# Fitting a helical minibinder to the loops of a TNase-like domain

The target is a TNase-like domain-containing protein, of which the chain shown may be a single domain. The binding site consists mostly of loops, with one strand and one helix also contributing.

Target sequence: MPERVQAVAVRQVVDGDTLRLSDGRSVRLIGINAPEIGRKGRPSEPYAEAAKKRLQALVKASDGRVGLVPGVEPKDKYGRILAHIYGRTGNNLEAQLLSEGLGYQVAIAPNVQLSGCQQQAEQQARKARAGLWRQSPVTP

Starting binder, 68 residues: MSEKEKQELKYLKQFIEQIRKMKEFVKREGLNENDPEYLAYKNAVKQAIDFFGLSDEELEELVKEMLQ

In silico complex, binder last:
Amino acid sequence: MPERVQAVAVRQVVDGDTLRLSDGRSVRLIGINAPEIGRKGRPSEPYAEAAKKRLQALVKASDGRVGLVPGVEPKDKYGRILAHIYGRTGNNLEAQLLSEGLGYQVAIAPNVQLSGCQQQAEQQARKARAGLWRQSPVTP
Amino acid sequence: MSEKEKQELKYLKQFIEQIRKMKEFVKREGLNENDPEYLAYKNAVKQAIDFFGLSDEELEELVKEMLQ
Repeated sequence: MPERVQAVAVRQVVDGDTLRLSDGRSVRLIGINAPEIGRKGRPSEPYAEAAKKRLQALVKASDGRVGLVPGVEPKDKYGRILAHIYGRTGNNLEAQLLSEGLGYQVAIAPNVQLSGCQQQAEQQARKARAGLWRQSPVTP
Repeated sequence: MSEKEKQELKYLKQFIEQIRKMKEFVKREGLNENDPEYLAYKNAVKQAIDFFGLSDEELEELVKEMLQ
């Protein structure tokens, strides 16, 4: 099989970089680190709730299902699936969030297959001063 | 050291070099915790700790060693 895109149902968007699937598996999105949602009385980091809400909207626009492509290293030490996820139109959802300034691009080998396009998406957000980059003092 | 351990060390060193470059950038530009580029650097530090199981002290030592 030249391509293995598994369509899976999403039960919960936990935050801007983590999903829970209807079958119980947890998925950590590759290439993005979302700001942390607050827990145990600690406040959320800036844009953390916005990233979560945006990912919820993207999953809803995809009828509650996403394409899932596991990374070269397919699981982390916590047993979560490391994967890229895609909407119904084939758009990479990590790159979409990055382009809107709703996360930080991260590239840790060996899971670097999309790092080029994801880096470009973050650069787009920086140039547009989107989300996290809104008040940057640096010229992009 | 096994081939697997050598590969994992290579991945760690690659990521630590990214962090070092980010640290130098935020220092050169005089950035602070109110600036998103500084927060990106702090985020990368957090990822190194979480993904590779490092303490703050271990990460700082590795970054320092790579400057030599």

All structures and binding effects described here are predicted by a model, and none is an experimental finding.

The binder's first helix lays Y11, F15 and Q18 along the target loop from V106 to P110. Its second helix runs from P36 and E37, beside target W133 and S136, past target Y104 and N33, to F51 and F52 at target I108. Binder F25, L31 and D35 meet target P137 and V138. Each step modifies the running best, initially the starting binder, and is compared with it.

## The I108 loop and the surface around Y104

Step 1 introduces F15M/F51I: a worse binder, by prediction. Originally, binder F15 rests against target V106 and I108, and F51 also touches I108. The binder now adopts a different pose, in which M15 has no stable partner and I51 lies against target R126 and W133. Removing both rings may leave too little nonpolar surface to hold I108, though neither substitution is tested alone.

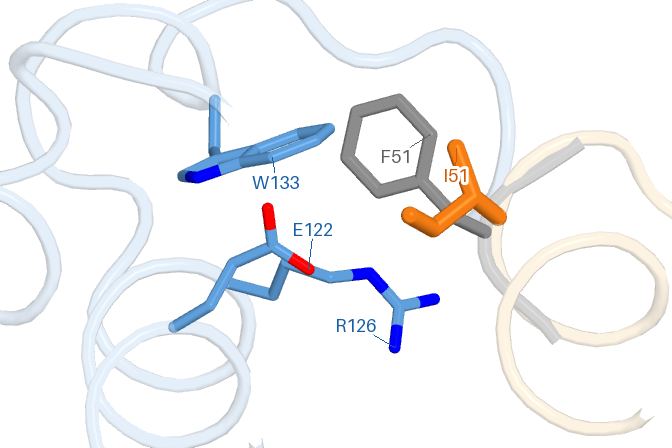
F51I near target E122, R126 and W133, with the old binder overlaid on the new pose; the old side chain is gray, the new one orange and target residues blue. Only one of the repeated predictions is pictured each time, with dashes for its possible hydrogen bonds; only those that persist from model to model count as bonds in the text.

In step 2, the predicted outcome of F15W/P36L for engagement of the target is a large loss. The model cannot place this variant reliably, so its new contacts are unknown. Tryptophan needs more room than F15 occupies at target V106 and I108. Leucine replaces the compact proline that sits against target W133 and S136 at the start of the binder's second helix. Either could spoil the fit.

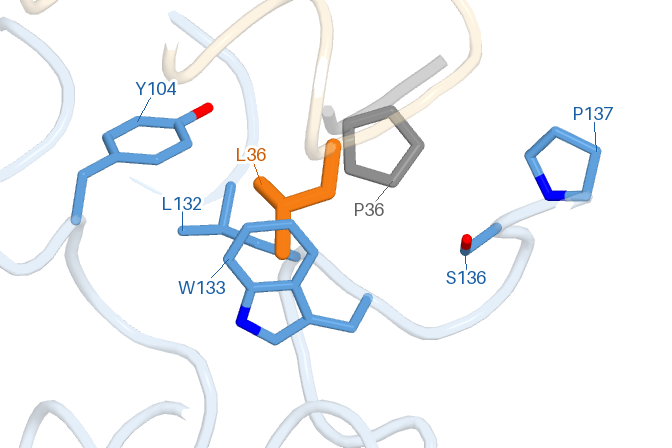
P36L overlaid on the earlier design's pose, with target Y104, L132, W133, S136 and P137.

Step 3 tests L39F, which is expected to perform on par with the running best. Binder L39 touches target Y104, and the larger ring also reaches target E45 and P46. Binder N43 trades its hydrogen bond to target N33 for one to E45, while binder Q47 leaves N33 to touch target I108 and hydrogen-bond to R28. The contacts are redistributed without evident profit, and L39 stays.

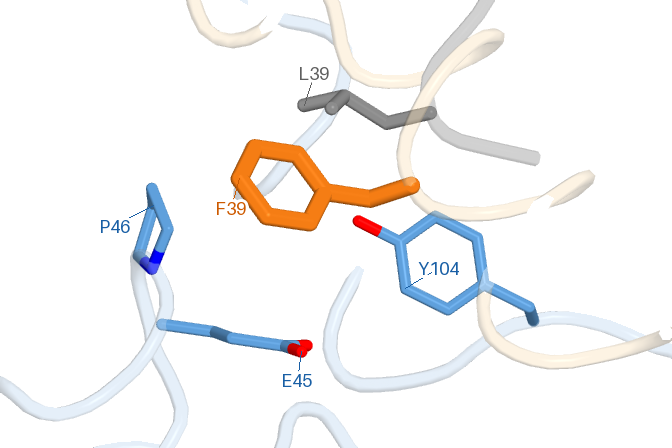
L39F beside target E45, P46 and Y104.

Compared with the running best, the binder carrying A40L in step 4 shows a large loss of predicted affinity. Binder A40 meets target Y104 with only a methyl group, and the leucine variant has no dependable pose. A helix lying this close to an aromatic ring probably lacks room for a longer, branched side chain, even a nonpolar one.

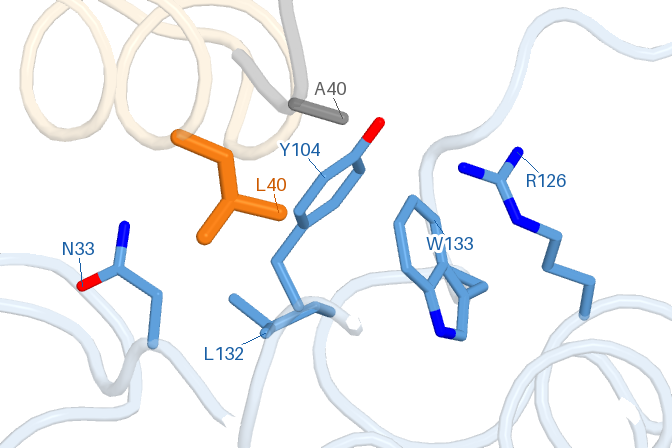
A40L with target N33, Y104, R126, L132 and W133.

For Q18H/P36L in step 5, the computed verdict is strongly detrimental. Binder Q18 normally hydrogen-bonds to the backbone of target A107, a contact that a shorter, stiffer histidine may not reproduce. No credible pose emerges to check this. P36L is shared with step 2, which casts suspicion on it, but both times it has a companion that could be responsible.

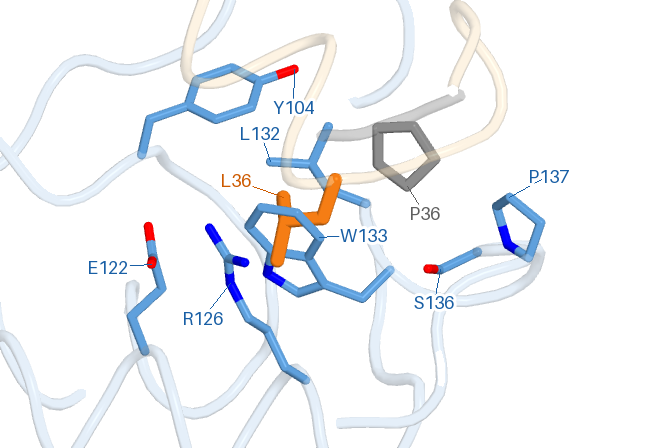
P36L overlaid on the earlier design's pose, among target Y104, E122, R126, L132, W133, S136 and P137.

Step 6 introduces F51H: a better binder, according to the model. Histidine keeps the contact with target I108 while offering a smaller, more polar ring, which might suit a partly exposed position. The only new proximity brings binder E8 near target E73, and these like charges should repel, so the contacts do not explain the gain. The F51H variant becomes the running best.

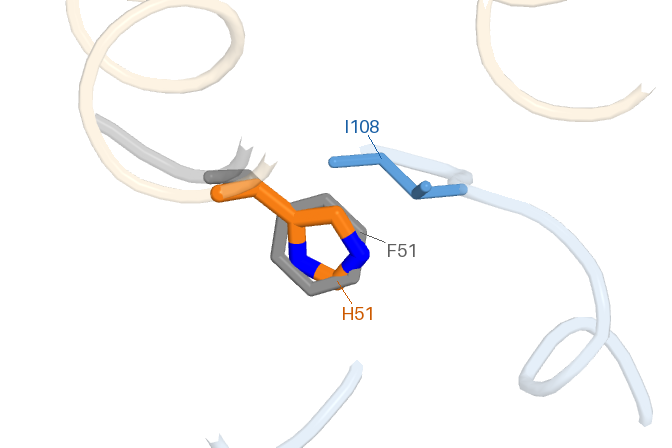
F51H next to target I108.

## The W133 to V138 segment and neighboring sites

The computed outcome of D35Y in step 7 is a large loss of engagement. Tyrosine touches target P137, as the aspartate does, but binder L31 loses target V138, and binder E8 moves away from target E73. Aspartate just ahead of a helix often caps it by accepting hydrogen bonds from the backbone. D35 may therefore matter for shaping the binder's loop, a job that contact with P137 alone cannot do.

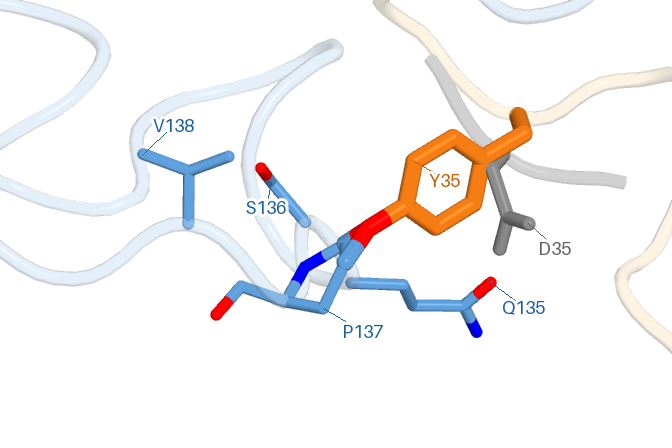
D35Y alongside target Q135, S136, P137 and V138.

In step 8, the E37D variant is predicted to perform far worse than the running best. Binder E37 lies against target W133 and V138 and hydrogen-bonds to S136. Aspartate, one methylene shorter, gives up all of this for a salt bridge with target R126, and binder L31 also loses V138. In this design, the new charge pair apparently fails to repay the lost packing.

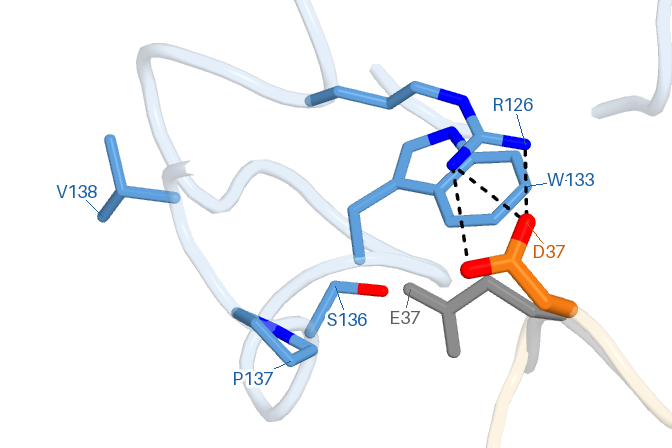
E37D with target R126, W133, S136, P137 and V138.

Relative to the running best, D35H in step 9 brings a steep fall in modelled affinity. Histidine keeps target P137 and adds S136, and binder E37 gains a salt bridge with target R126. However, binder L31 and E37 both release target V138. As with tyrosine, a local contact survives while its surroundings loosen, consistent with a structural role for D35.

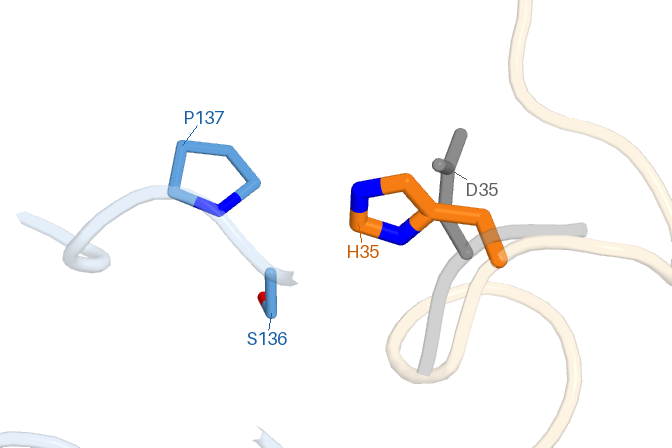
D35H beside target S136 and P137.

The model's verdict on D35E/A40D in step 10 is strongly detrimental. The binder has no convincing placement. Glutamate preserves the charge beside target P137 but lengthens the side chain, while aspartate puts a carboxylate where A40 meets target Y104. Burying that charge would probably be costly, although the two effects cannot be separated.

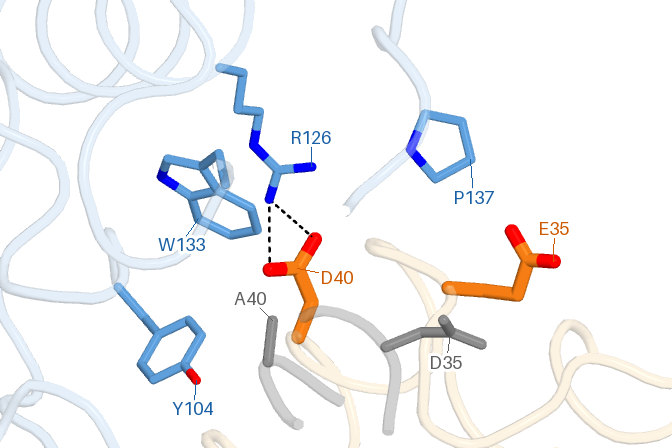
D35E and A40D with target Y104, R126, W133 and P137.

## The second helix and its flanks

Step 11 introduces D35I/Q47W: a much worse binder, as modelled. Binder Q47 only grazes target R28, N33, V106 and I108, whereas tryptophan settles against I108; I35 still touches target P137. The first helix's contacts also shift. Binder Y11 exchanges its packing on target A109 and P110 for I108 and a hydrogen bond to the A109 backbone, K4 pairs with target E73, and E8 withdraws from it. Since other replacements of D35 do badly alone, the loss need not come from tryptophan.

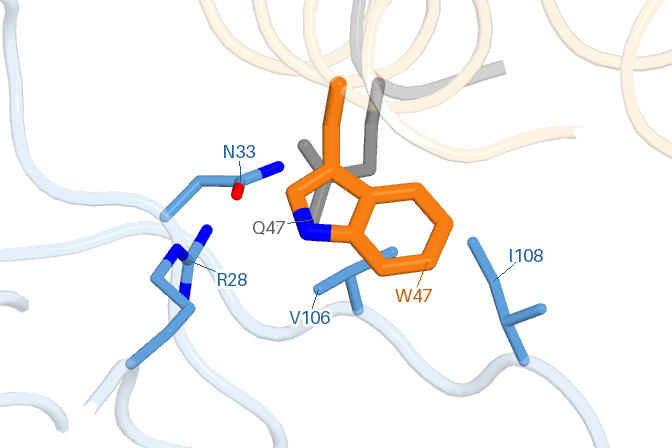
Q47W among target R28, N33, V106 and I108.

In step 12, the expected outcome of A40F/Q47D is a large loss of engagement, and the pose is left uncertain. Phenylalanine puts a whole ring where a methyl meets target Y104, so the crowding inferred for A40L could recur. Aspartate also brings a charge near target V106 and I108, and its share in the result is unknown.

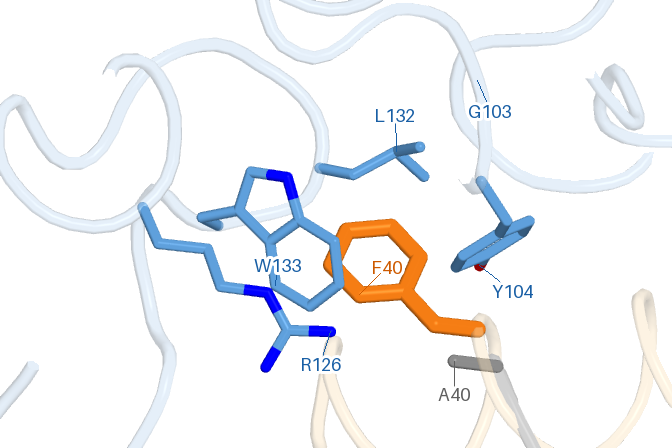
A40F overlaid on the earlier design's pose, with target G103, Y104, R126, L132 and W133.

The D35L/Q47F variant of step 13 is computed to perform far worse than the running best. L35 retains target P137, F47 makes firmer contact with target I108 than glutamine does, binder E29 reaches target V138, and binder E8 leaves target E73. These changes look harmless and do not account for the loss. Removal of the presumed D35 cap is again a plausible cause.

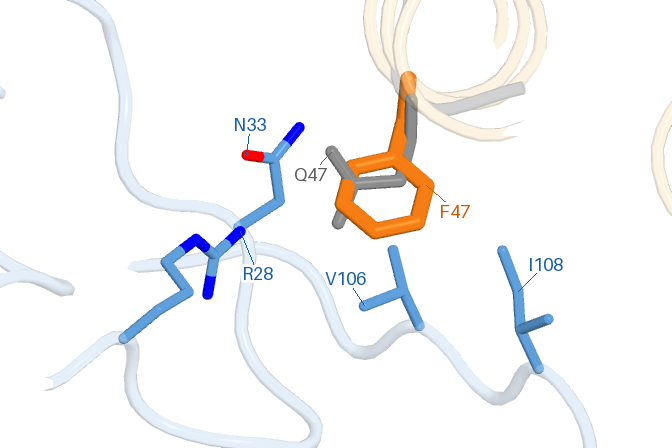
Q47F among target R28, N33, V106 and I108.

Against the running best, the binder carrying L39E/N43S in step 14 shows a large drop in predicted affinity. No trustworthy pose results. Both original residues touch target Y104, and binder N43 also contacts and hydrogen-bonds to target N33. Serine may be too short to serve both partners, and glutamate could be repelled by nearby target E45.

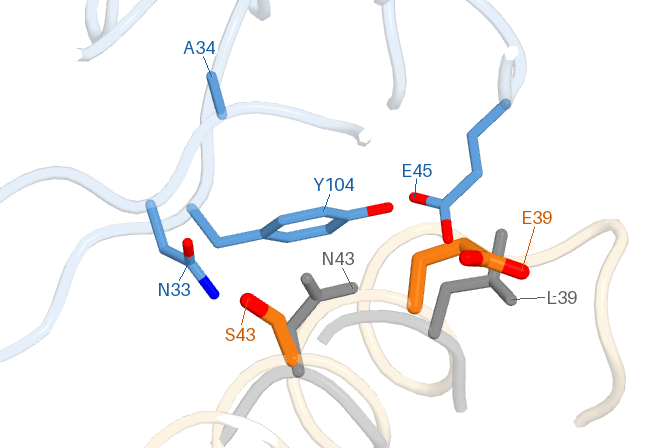
L39E and N43S overlaid on the earlier design's pose, with target N33, A34, E45 and Y104.

For F25D/E37D in step 15, the predicted verdict is strongly detrimental. Binder F25 and E37 both cover target V138, and short carboxylates are poor partners for valine. The variant cannot be positioned with confidence. E37D alone already does badly in this background, so the step says little about F25D itself.

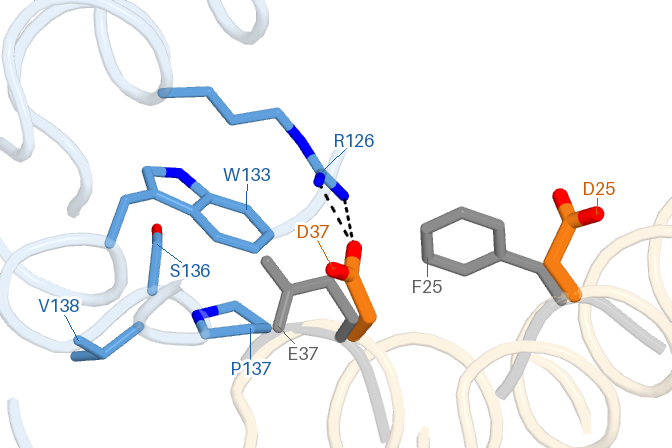
F25D and E37D with target R126, W133, S136, P137 and V138.

Step 16 introduces L39F/A40D: a much worse binder in the prediction, with no reliable pose. Both positions normally meet target Y104. Because L39F alone is neutral in the starting binder, A40D is the likelier cause. Leucine, phenylalanine and aspartate at position 40 all accompany large losses, which fits a space suited to a small, uncharged side chain.

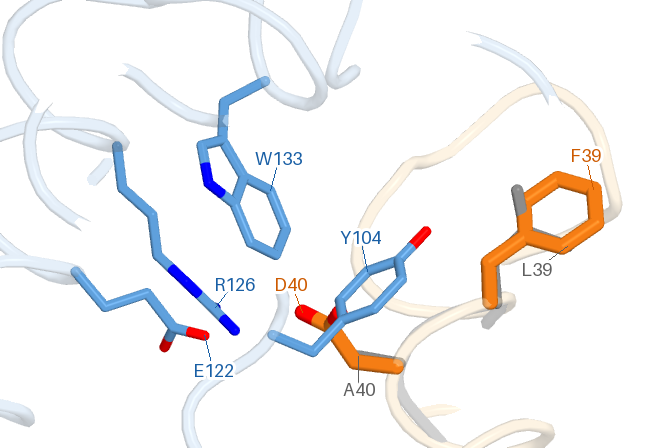
L39F and A40D overlaid on the earlier design's pose, with target Y104, E122, R126 and W133.

In step 17, the predicted outcome of Q14E/N43H for engagement of the target is an improvement. Binder position 14 only brushes target A109, before and after. H43 still lies against target N33 and Y104, but hydrogen-bonds to target E45 in place of N33, and binder Q47 closes on target I108. Histidine suits this mixed surface, since it can pack beside a ring and donate a hydrogen bond to a carboxylate. Yet similar contacts bring no gain in step 3, and Q14E is not isolated, so the credit belongs to the pair. Both join F51H in the running best.

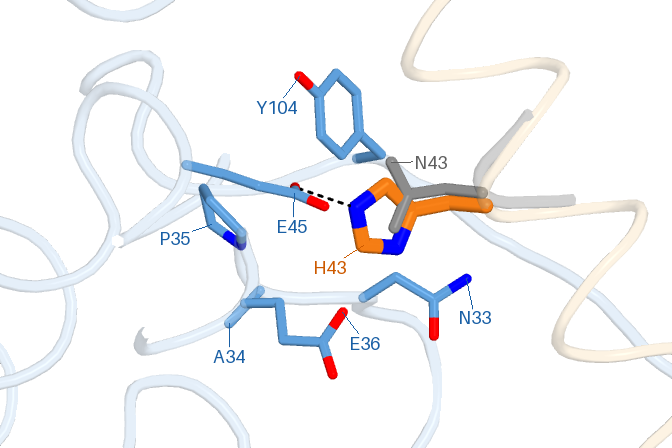
N43H with target N33, A34, P35, E36, E45 and Y104.

Step 18 tests L39N, which is expected to perform about as well as the running best. Asparagine keeps leucine's contact with target Y104 despite being smaller and polar. Together with L39F, this suggests a tolerant position at the edge of the interface. L39 is retained.

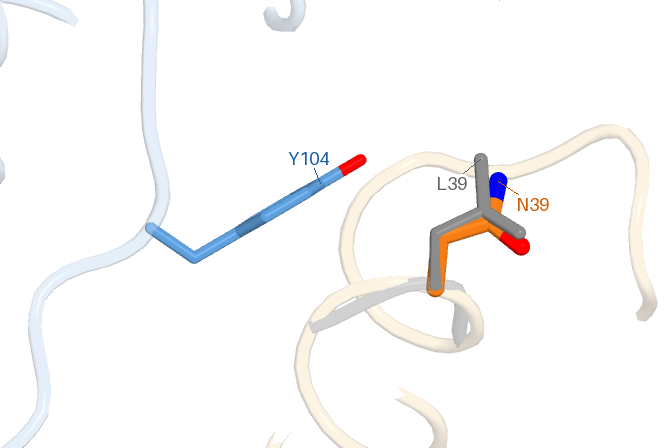
L39N against target Y104.

Compared with the running best, the binder carrying E37D in step 19 shows essentially no change in predicted affinity. As in step 8, aspartate exchanges target W133, S136 and V138 for a salt bridge with target R126. This time binder L31 keeps V138, although binder F15 loses target A107. The retained L31 contact, or support from Q14E/N43H, may explain the milder result; the cost of E37D evidently depends on its background. E37 stays.

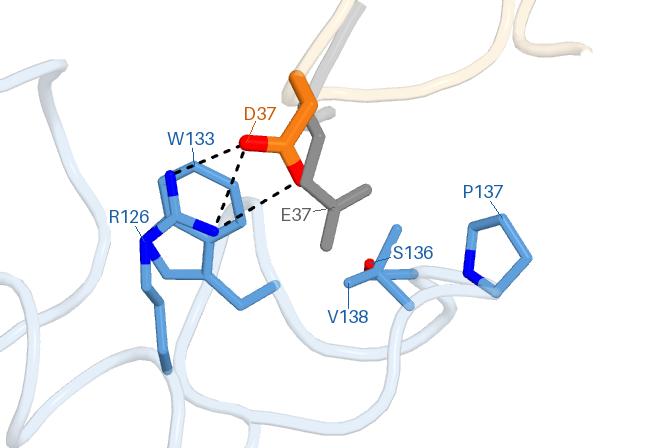
E37D with target R126, W133, S136, P137 and V138.

## The assembled interface

The best design overall carries Q14E/N43H/F51H. It is predicted to bind far better than the starting binder, and the model is confident of its interface.

Final sequence: MSEKEKQELKYLKEFIEQIRKMKEFVKREGLNENDPEYLAYKHAVKQAIDHFGLSDEELEELVKEMLQ

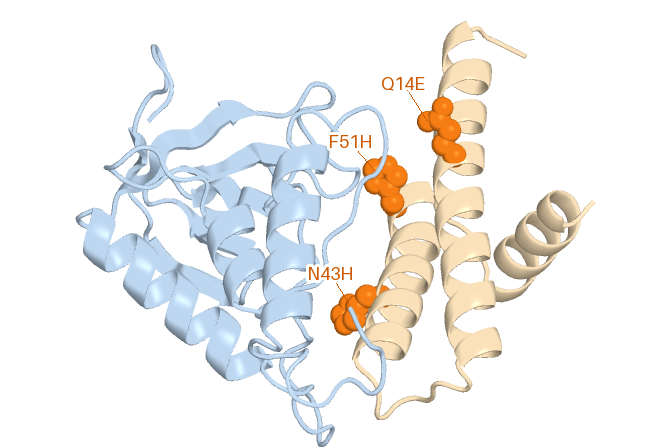
The final complex, with the target in pale blue, the binder in pale orange and side chains that differ from the start as orange spheres.

The predictions favor a binder that covers the target's exposed nonpolar side chains and places hydrogen bonds around them. Along target V106 to P110, the best design uses aromatic Y11 and F15, with Q18 bonding to the A107 backbone. Binder Q47, H51 and F52 gather around target I108, and histidine is preferred to phenylalanine at 51. Further polar contacts join binder Q47 to target N33, K46 to target E36, and D50 to target K77 and Y78, though their separate contributions are untested.

At target Y104, the predictions favor a small alanine at binder position 40 and, in combination with E14, a histidine at 43 that also reaches target E45. Position 39 accepts leucine, phenylalanine or asparagine. Along target W133 to V138, they favor aspartate at binder position 35, with F25 and L31 covering V138. Keeping P36 is prudent, and glutamate is the safer acid at 37.

The changes to avoid are bulk or charge at position 40, replacement of D35, and loss of the L31 contact with target V138. In these predictions, an added salt bridge or aromatic contact does not make up for disturbing that fit.